Designing an antibody Fv against a streptococcal DUF4298 protein

The target is a DUF4298 domain-containing protein from an unclassified Streptococcus: MEVSKLKKLQKMEEAYAAFLPHLEAFSRELEQFQEAYQEYAQLREYYGSEDWWSLSEELSEDYKCGVLSQDRLYNLIQDHDELIADLLELSHRMYRNR

The starting binder is an antibody Fv: VH: QVQLQESGPGLVAPSQSLSITCTVSGFSLRDNHVNWVRQPPGKGLEWLGMILKGGGTFYNSALKSRLSISKDNSKSQVFLKMNSLHTDDTARYYCAREEDSSADYWGQGTTLTVSS VL: DIVLTQSPASLSASVGETVTITCRASGNVRRSFAWYQQKQGKSPQLLVYYASFLEDGVPSRFSGSGSGTQYSLKINSLQPEDFGSYYCQHGKGKSRTFGGGTKLEIK

Predicted starting complex, target first:
Amino acid sequence: MEVSKLKKLQKMEEAYAAFLPHLEAFSRELEQFQEAYQEYAQLREYYGSEDWWSLSEELSEDYKCGVLSQDRLYNLIQDHDELIADLLELSHRMYRNR
Amino acid sequence: QVQLQESGPGLVAPSQSLSITCTVSGFSLRDNHVNWVRQPPGKGLEWLGMILKGGGTFYNSALKSRLSISKDNSKSQVFLKMNSLHTDDTARYYCAREEDSSADYWGQGTTLTVSS
Amino acid sequence: DIVLTQSPASLSASVGETVTITCRASGNVRRSFAWYQQKQGKSPQLLVYYASFLEDGVPSRFSGSGSGTQYSLKINSLQPEDFGSYYCQHGKGKSRTFGGGTKLEIK
Repeated sequence: MEVSKLKKLQKMEEAYAAFLPHLEAFSRELEQFQEAYQEYAQLREYYGSEDWWSLSEELSEDYKCGVLSQDRLYNLIQDHDELIADLLELSHRMYRNR
Repeated sequence: QVQLQESGPGLVAPSQSLSITCTVSGFSLRDNHVNWVRQPPGKGLEWLGMILKGGGTFYNSALKSRLSISKDNSKSQVFLKMNSLHTDDTARYYCAREEDSSADYWGQGTTLTVSS
Repeated sequence: DIVLTQSPASLSASVGETVTITCRASGNVRRSFAWYQQKQGKSPQLLVYYASFLEDGVPSRFSGSGSGTQYSLKINSLQPEDFGSYYCQHGKGKSRTFGGGTKLEIK
């Protein structure tokens, strides 16, 4: 029995053990992300809505934090859209290697 | 169908103020950010600032003390104001719609000449 | 403020050649990166957004790539209509800085 074949088998066992936890963690987080995505959709619709504009103009600066700030929802949406681009590229690569 | 068109004074004396209007059609200013960009003759593009669909503004830090961007959503107009003009502000001024963190539609630009 | 260093500033090439223009960002822009073409006397036109997505109507001989702080635009098999100026731009955070530009001229 060739020693080189046994060394390759060991490297493949090591690769399997190294990759499997990442696959499992990503699958679990993807499921949780999908379950939470309706909350994102509500926030996206709220940003720049009539209610958002009205409250931003009428409330004191103490209430202009969180989702009424100029930055919080802007940053969330920008980060979300960047993630879409990453996921599209990753999904294309994964599909080619199936 | 998406269009942006800049209109401005053309010629302005140094130390005075610039006011340029960007009129948009084919989209709502509630749905997209709008950027302002200028280009001096024979030179590159310089980002001036932007107004978010939510009304916030960001500016080029080198020009921030002289710039003001505002909009009127109901009139489909975005406004650029720049104070304390000098001859280096001579350029073609563009407004551009932002989609996907990039400028997908541009106006034709309007030329500003600052001359004594 | 993120600074973009675009190179080369000018480039001479023949029709049919392949050229690459590069842009380095002073901070991580996470693929929020665009490329524009500007022909003499015209407004800029978007070629690439999110580092590698082609805008509708852009020929497939154009391709963008990169991540983090390093980005490139590649033009395969140059055509006469490809000569002009090219600009990179980032879209991360609270600024939209342009690179200094590249003039692509016919040899």

The site is mostly helical. One stretch of the target, from Gln70 to Glu89, presents Tyr74, Gln78, Ala85 and Leu88 among many acidic side chains and is met largely by the light chain. The heavy chain also reaches a patch formed by Arg44, Tyr47, Gly48, Trp52 and Trp53. Binder residues are labelled heavy or light, and numbering runs sequentially along each chain.

All structures and effects on binding are a prediction model's estimates, presumably sensible but never measured. Each candidate is built on and compared with the working design, the best so far.

1. Carrying heavy K53W/G56P and light R31Y/Y50F, the modelled complex appears less stable than the starting one. Originally, heavy Lys53 rests against target Tyr47, the heavy Gly56 backbone hydrogen-bonds to Gln70, light Arg31 pairs with Glu89, and light Tyr50 covers Asp81 and Ala85. The candidate cannot be placed reliably, so which of these changes matters is unknown.

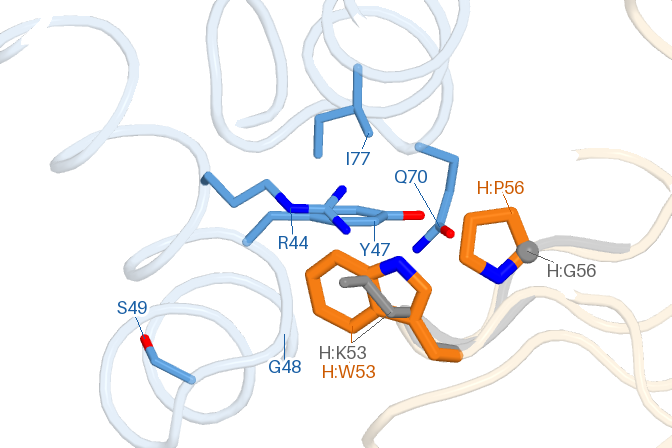
Heavy K53W/G56P laid onto the earlier pose near target Arg44, Tyr47 and Gln70, with old side chains gray, new ones orange and target residues blue. In every panel, a dashed line is a polar contact in that particular model; the text counts only contacts that most of the models share.

2. After heavy L52Y/F58Y and light R31H/S32R, predicted affinity is reduced. Heavy Leu52 and Phe58 originally lie against target Tyr74, and light Ser32 hydrogen-bonds to Glu82. No dependable pose emerges, but this candidate, like the first, removes the light-chain arginine that pairs with target Glu89.

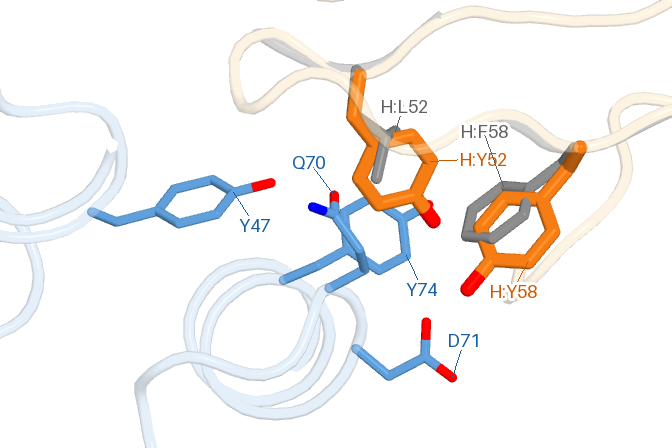
Heavy L52Y/F58Y laid onto the earlier pose, with target Tyr47, Gln70, Asp71 and Tyr74.

3. With light R31F alone, the Fv is predicted to be a weaker binder than the working design. Phenylalanine cannot replace the salt bridge to target Glu89. The new geometry is uncertain, but all three replacements of light Arg31 fit the inference that this acidic end of the site prefers a positive partner.

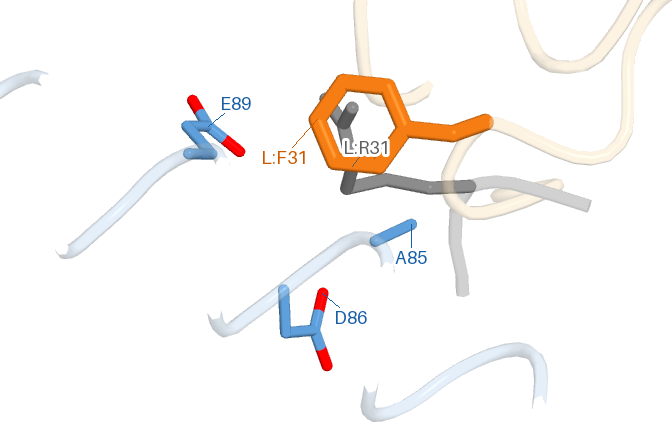
Light R31F with target Ala85, Asp86 and Glu89.

4. Carrying light R30G, the modelled complex appears more stable. A salt bridge to target Asp86 disappears and glycine makes no lasting contact, yet neighbouring light Arg31 now settles against Ala85 and Asp86. Removing one of two adjacent arginines may let the other fit better. This becomes the working design.

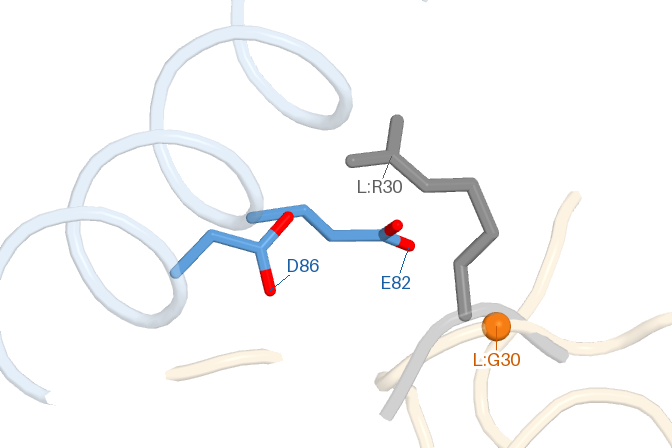
Light R30G with target Glu82 and Asp86.

5. After heavy G54I/S101Y, predicted affinity improves. Heavy Gly54 only grazes target Tyr47, Gly48, Trp52 and Trp53, whereas isoleucine nestles against them and adds a backbone hydrogen bond to Trp53. Heavy Tyr101 trades serine's hydrogen bond to target Gln78 for packing against Gln78 and Asp81 and a hydrogen bond to Asp81. Better filling of the interface plausibly outweighs the contacts lost by heavy His33 and Lys53. Neither substitution can be credited separately, and both are carried forward.

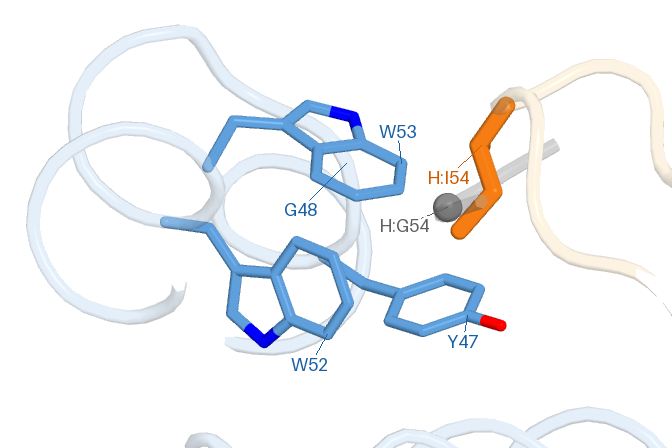
Heavy G54I with target Tyr47, Gly48, Trp52 and Trp53.

6. With light K94H, the Fv is expected to bind much like the working design. The salt bridge to target Asp71 becomes a hydrogen bond, and the histidine ring also meets Tyr74. The exchange seems even and is not kept.

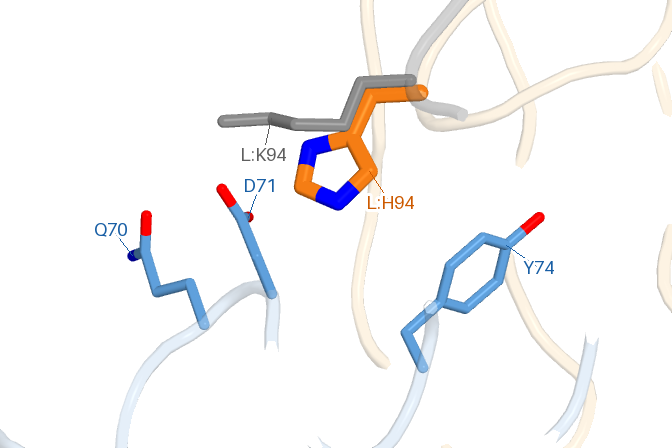
Light K94H with target Gln70, Asp71 and Tyr74.

7. Carrying light S95E, the modelled complex appears about as stable as before. Neither serine nor glutamate holds a contact with the target, which probably explains why the added charge is tolerated. The working design stands.

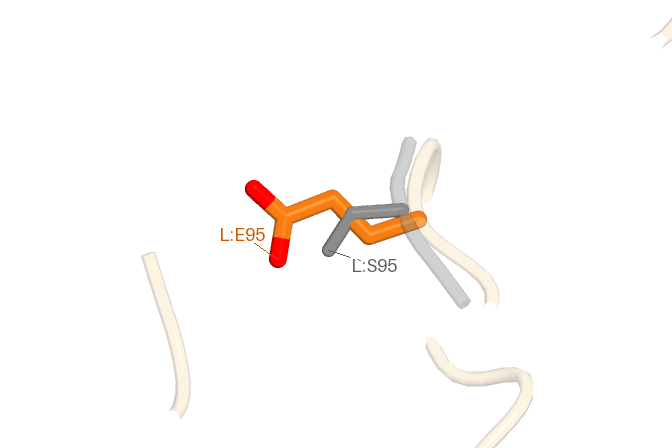
Light S95E, with no target residue near enough to draw.

8. After light S32T/Y50L, predicted affinity falls sharply. Light Thr32 still touches target Gln78 and Glu82 but lacks serine's hydrogen bonds to them. Light Leu50 reaches Ala85 but, unlike the tyrosine in the working design, misses Glu82. Heavy Ile54 also loses its backbone bond to target Trp53. Either substitution could be responsible, and both are dropped.

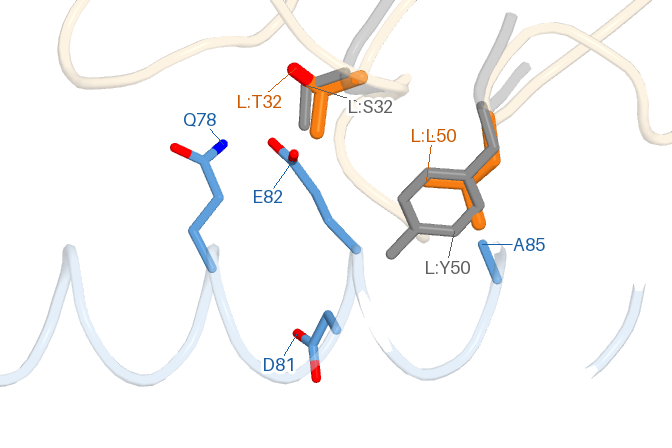
Light S32T/Y50L with target Gln78, Asp81, Glu82 and Ala85.

9. With heavy F58Y and light K94H, the Fv is predicted to bind about as well as the working design. Heavy Tyr58 keeps the ring contact with target Tyr74 and adds hydrogen bonds to Gln70 and Asp71. Light His94 gives up the Asp71 salt bridge, touches Tyr74 and bonds to Asn75. The new contacts may only repay the lost charge pair, and the working design stays.

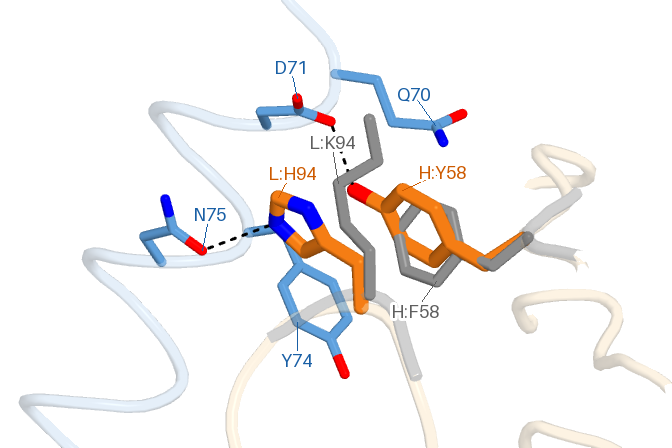
Heavy F58Y and light K94H with target Gln70, Asp71, Tyr74 and Asn75.

10. Carrying heavy I54L/Y101N and light G30N/K94Y, the modelled complex appears far less stable. The substitutions reshape the side chain at the target's aromatic patch, remove the ring lying on Gln78 and Asp81, and take away Asp71's positive partner. Without a trustworthy pose the loss cannot be apportioned, and none is kept.

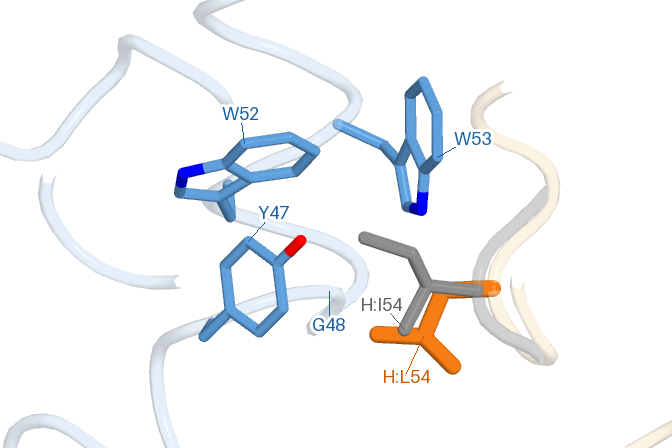
Heavy I54L laid onto the earlier pose, with target Tyr47, Gly48, Trp52 and Trp53.

11. After heavy Y101T and light G30P/S32T/G93E, predicted affinity is greatly reduced. Heavy Thr101 scarcely reaches target Gln78 and loses Asp81, while light Thr32 again lacks serine's hydrogen bonds. Light Pro30 meets Glu82, and light Glu93 shifts a backbone bond from Gln78 to Glu82, bringing negative charge to an acidic surface. Heavy Ile54 also loses target Gly48 and Trp53 as other heavy residues gain contacts, suggesting a shifted fit. The candidate is discarded.

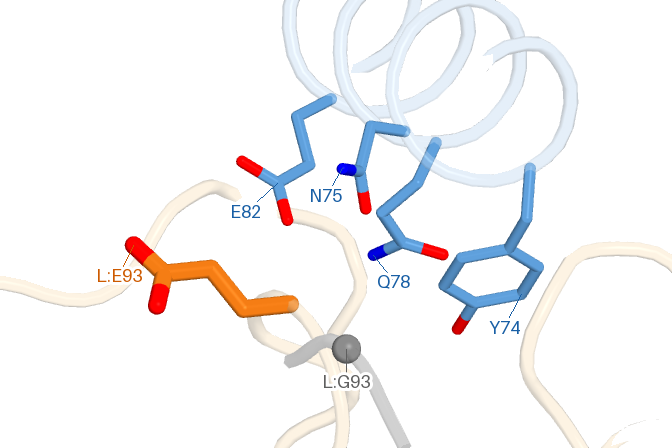
Light G93E with target Tyr74, Asn75, Gln78 and Glu82.

12. With light Y50V, the Fv is predicted to be a much weaker binder. Tyrosine spans target Glu82 and Ala85, but valine only brushes Ala85. Light Arg31 and Ser32 also lose contacts with Glu82. Together with candidate 8, this suggests that a smaller aliphatic side chain cannot replace the ring or support its neighbours. Tyrosine stays.

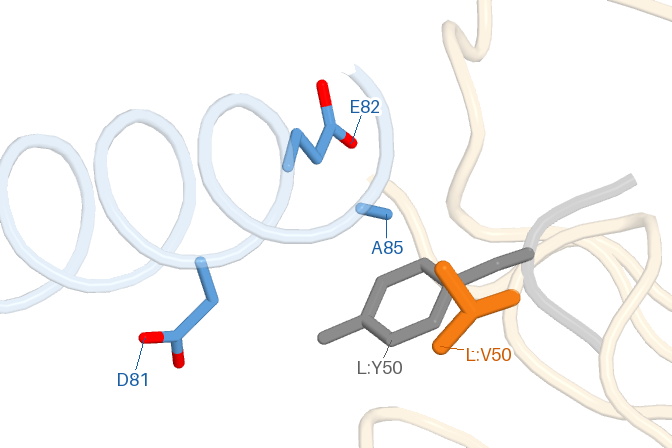
Light Y50V with target Asp81, Glu82 and Ala85.

13. Carrying heavy N32Y, the modelled complex appears about as stable as the working design. Neither side chain consistently engages the target, so the ring presumably has nothing to add. It is not adopted.

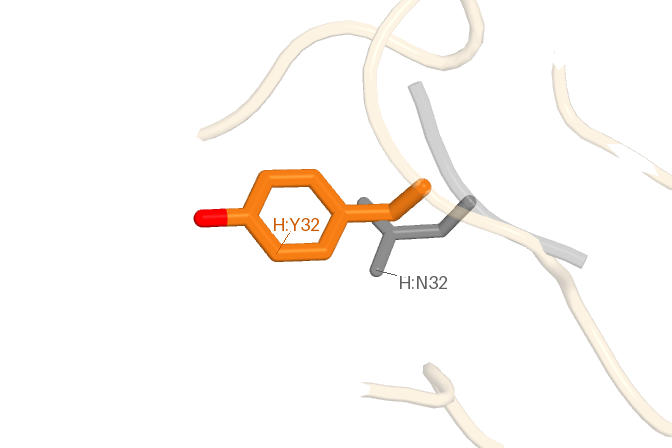
Heavy N32Y, with no target residue near enough to draw.

14. After heavy I54H, predicted affinity is essentially unchanged. Histidine retains contact with target Tyr47 and Gly48 and the backbone bond to Trp53, but no longer packs against the tryptophans. The retained contacts may be enough for this side chain. Isoleucine remains.

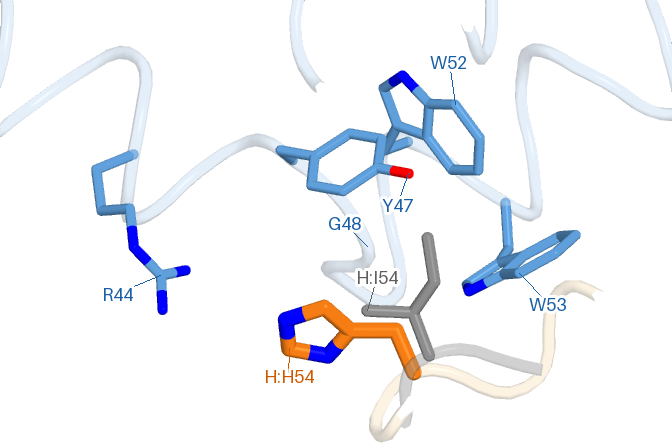
Heavy I54H with target Arg44, Tyr47, Gly48, Trp52 and Trp53.

15. With heavy G56F and light G30S/S52D/K94E, the Fv is expected to bind far more weakly. Light Ser52 hydrogen-bonds to target Glu89 and light Lys94 pairs with Asp71, so both new acids would face like charges. Phenylalanine may also crowd the spot where heavy Gly56 skims target Trp53 and Gln70. These are inferences from the old contacts, since the new pose is unresolved. Nothing is carried forward.

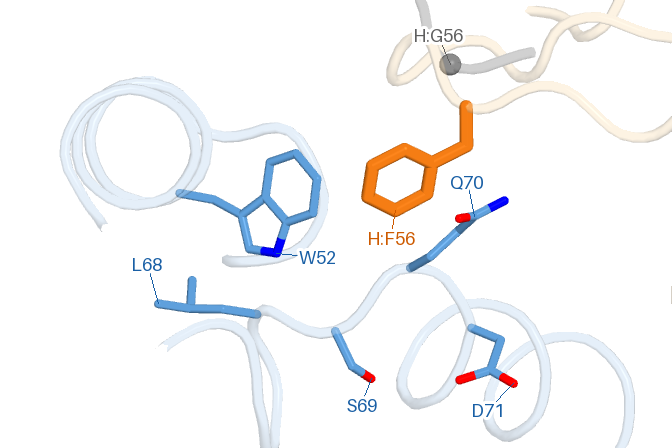
Heavy G56F laid onto the earlier pose, with target Trp52, Gln70 and Asp71.

16. Carrying heavy K53D/F58Y and light G91S/K94H, the modelled complex appears more stable. Heavy Lys53 holds a positive charge near target Arg44, and aspartate forms a salt bridge there instead. Light Ser91 preserves the backbone bond to Gln78. Heavy Tyr58 and light His94 both touch Tyr74, bonding to Asp71 and Asn75 respectively. Heavy Leu52 and Thr57 gain contact with Gln70, while some light-chain hydrogen bonds lapse. Because candidate 9 is neutral, the charge reversal is a plausible cause, though it is never tested alone. All four substitutions are kept.

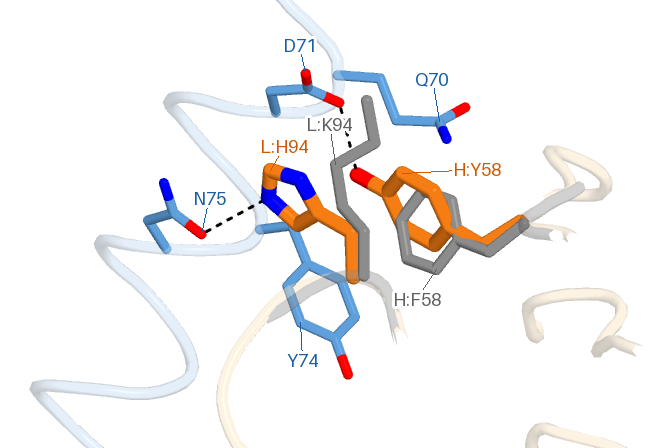
Heavy F58Y and light K94H with target Gln70, Asp71, Tyr74 and Asn75.

Candidate 16 is the best design overall, combining heavy K53D/G54I/F58Y/S101Y with light R30G/G91S/K94H. It is predicted to bind far better than the starting Fv, with moderate confidence in the modelled interface.

Its sequence is: VH: QVQLQESGPGLVAPSQSLSITCTVSGFSLRDNHVNWVRQPPGKGLEWLGMILDIGGTYYNSALKSRLSISKDNSKSQVFLKMNSLHTDDTARYYCAREEDYSADYWGQGTTLTVSS VL: DIVLTQSPASLSASVGETVTITCRASGNVGRSFAWYQQKQGKSPQLLVYYASFLEDGVPSRFSGSGSGTQYSLKINSLQPEDFGSYYCQHSKGHSRTFGGGTKLEIK

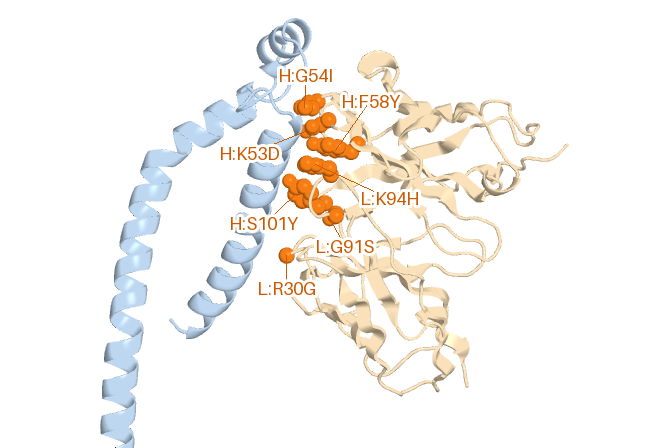
The whole final complex, with the target pale blue, the binder pale orange and side chains that differ from the start as orange spheres.

On the heavy chain, the predictions favor an acid at position 53 facing target Arg44, isoleucine or histidine at 54 against the aromatic patch, a ring at 58 beside Tyr74, and tyrosine at 101 over Gln78 and Asp81. The evidence for heavy 53, 58 and 101 comes only from combined substitutions.

On the light chain, they favor arginine at 31 for target Asp86 and Glu89, glycine over a second arginine at 30, and tyrosine at 50 across Glu82 and Ala85. They also appear to favor serine at light 32 bonding to Gln78 and Glu82, and accept lysine or histidine at light 94 beside Asp71. Light Phe53, Lys92 and Arg96 contribute contacts too, but are never varied.

The predictions argue against removing the charge at light 31, shrinking light 50 to an aliphatic residue and, less certainly, placing acids opposite the target's acidic stretch. Substitutions at positions that stay out of contact bring no predicted gain.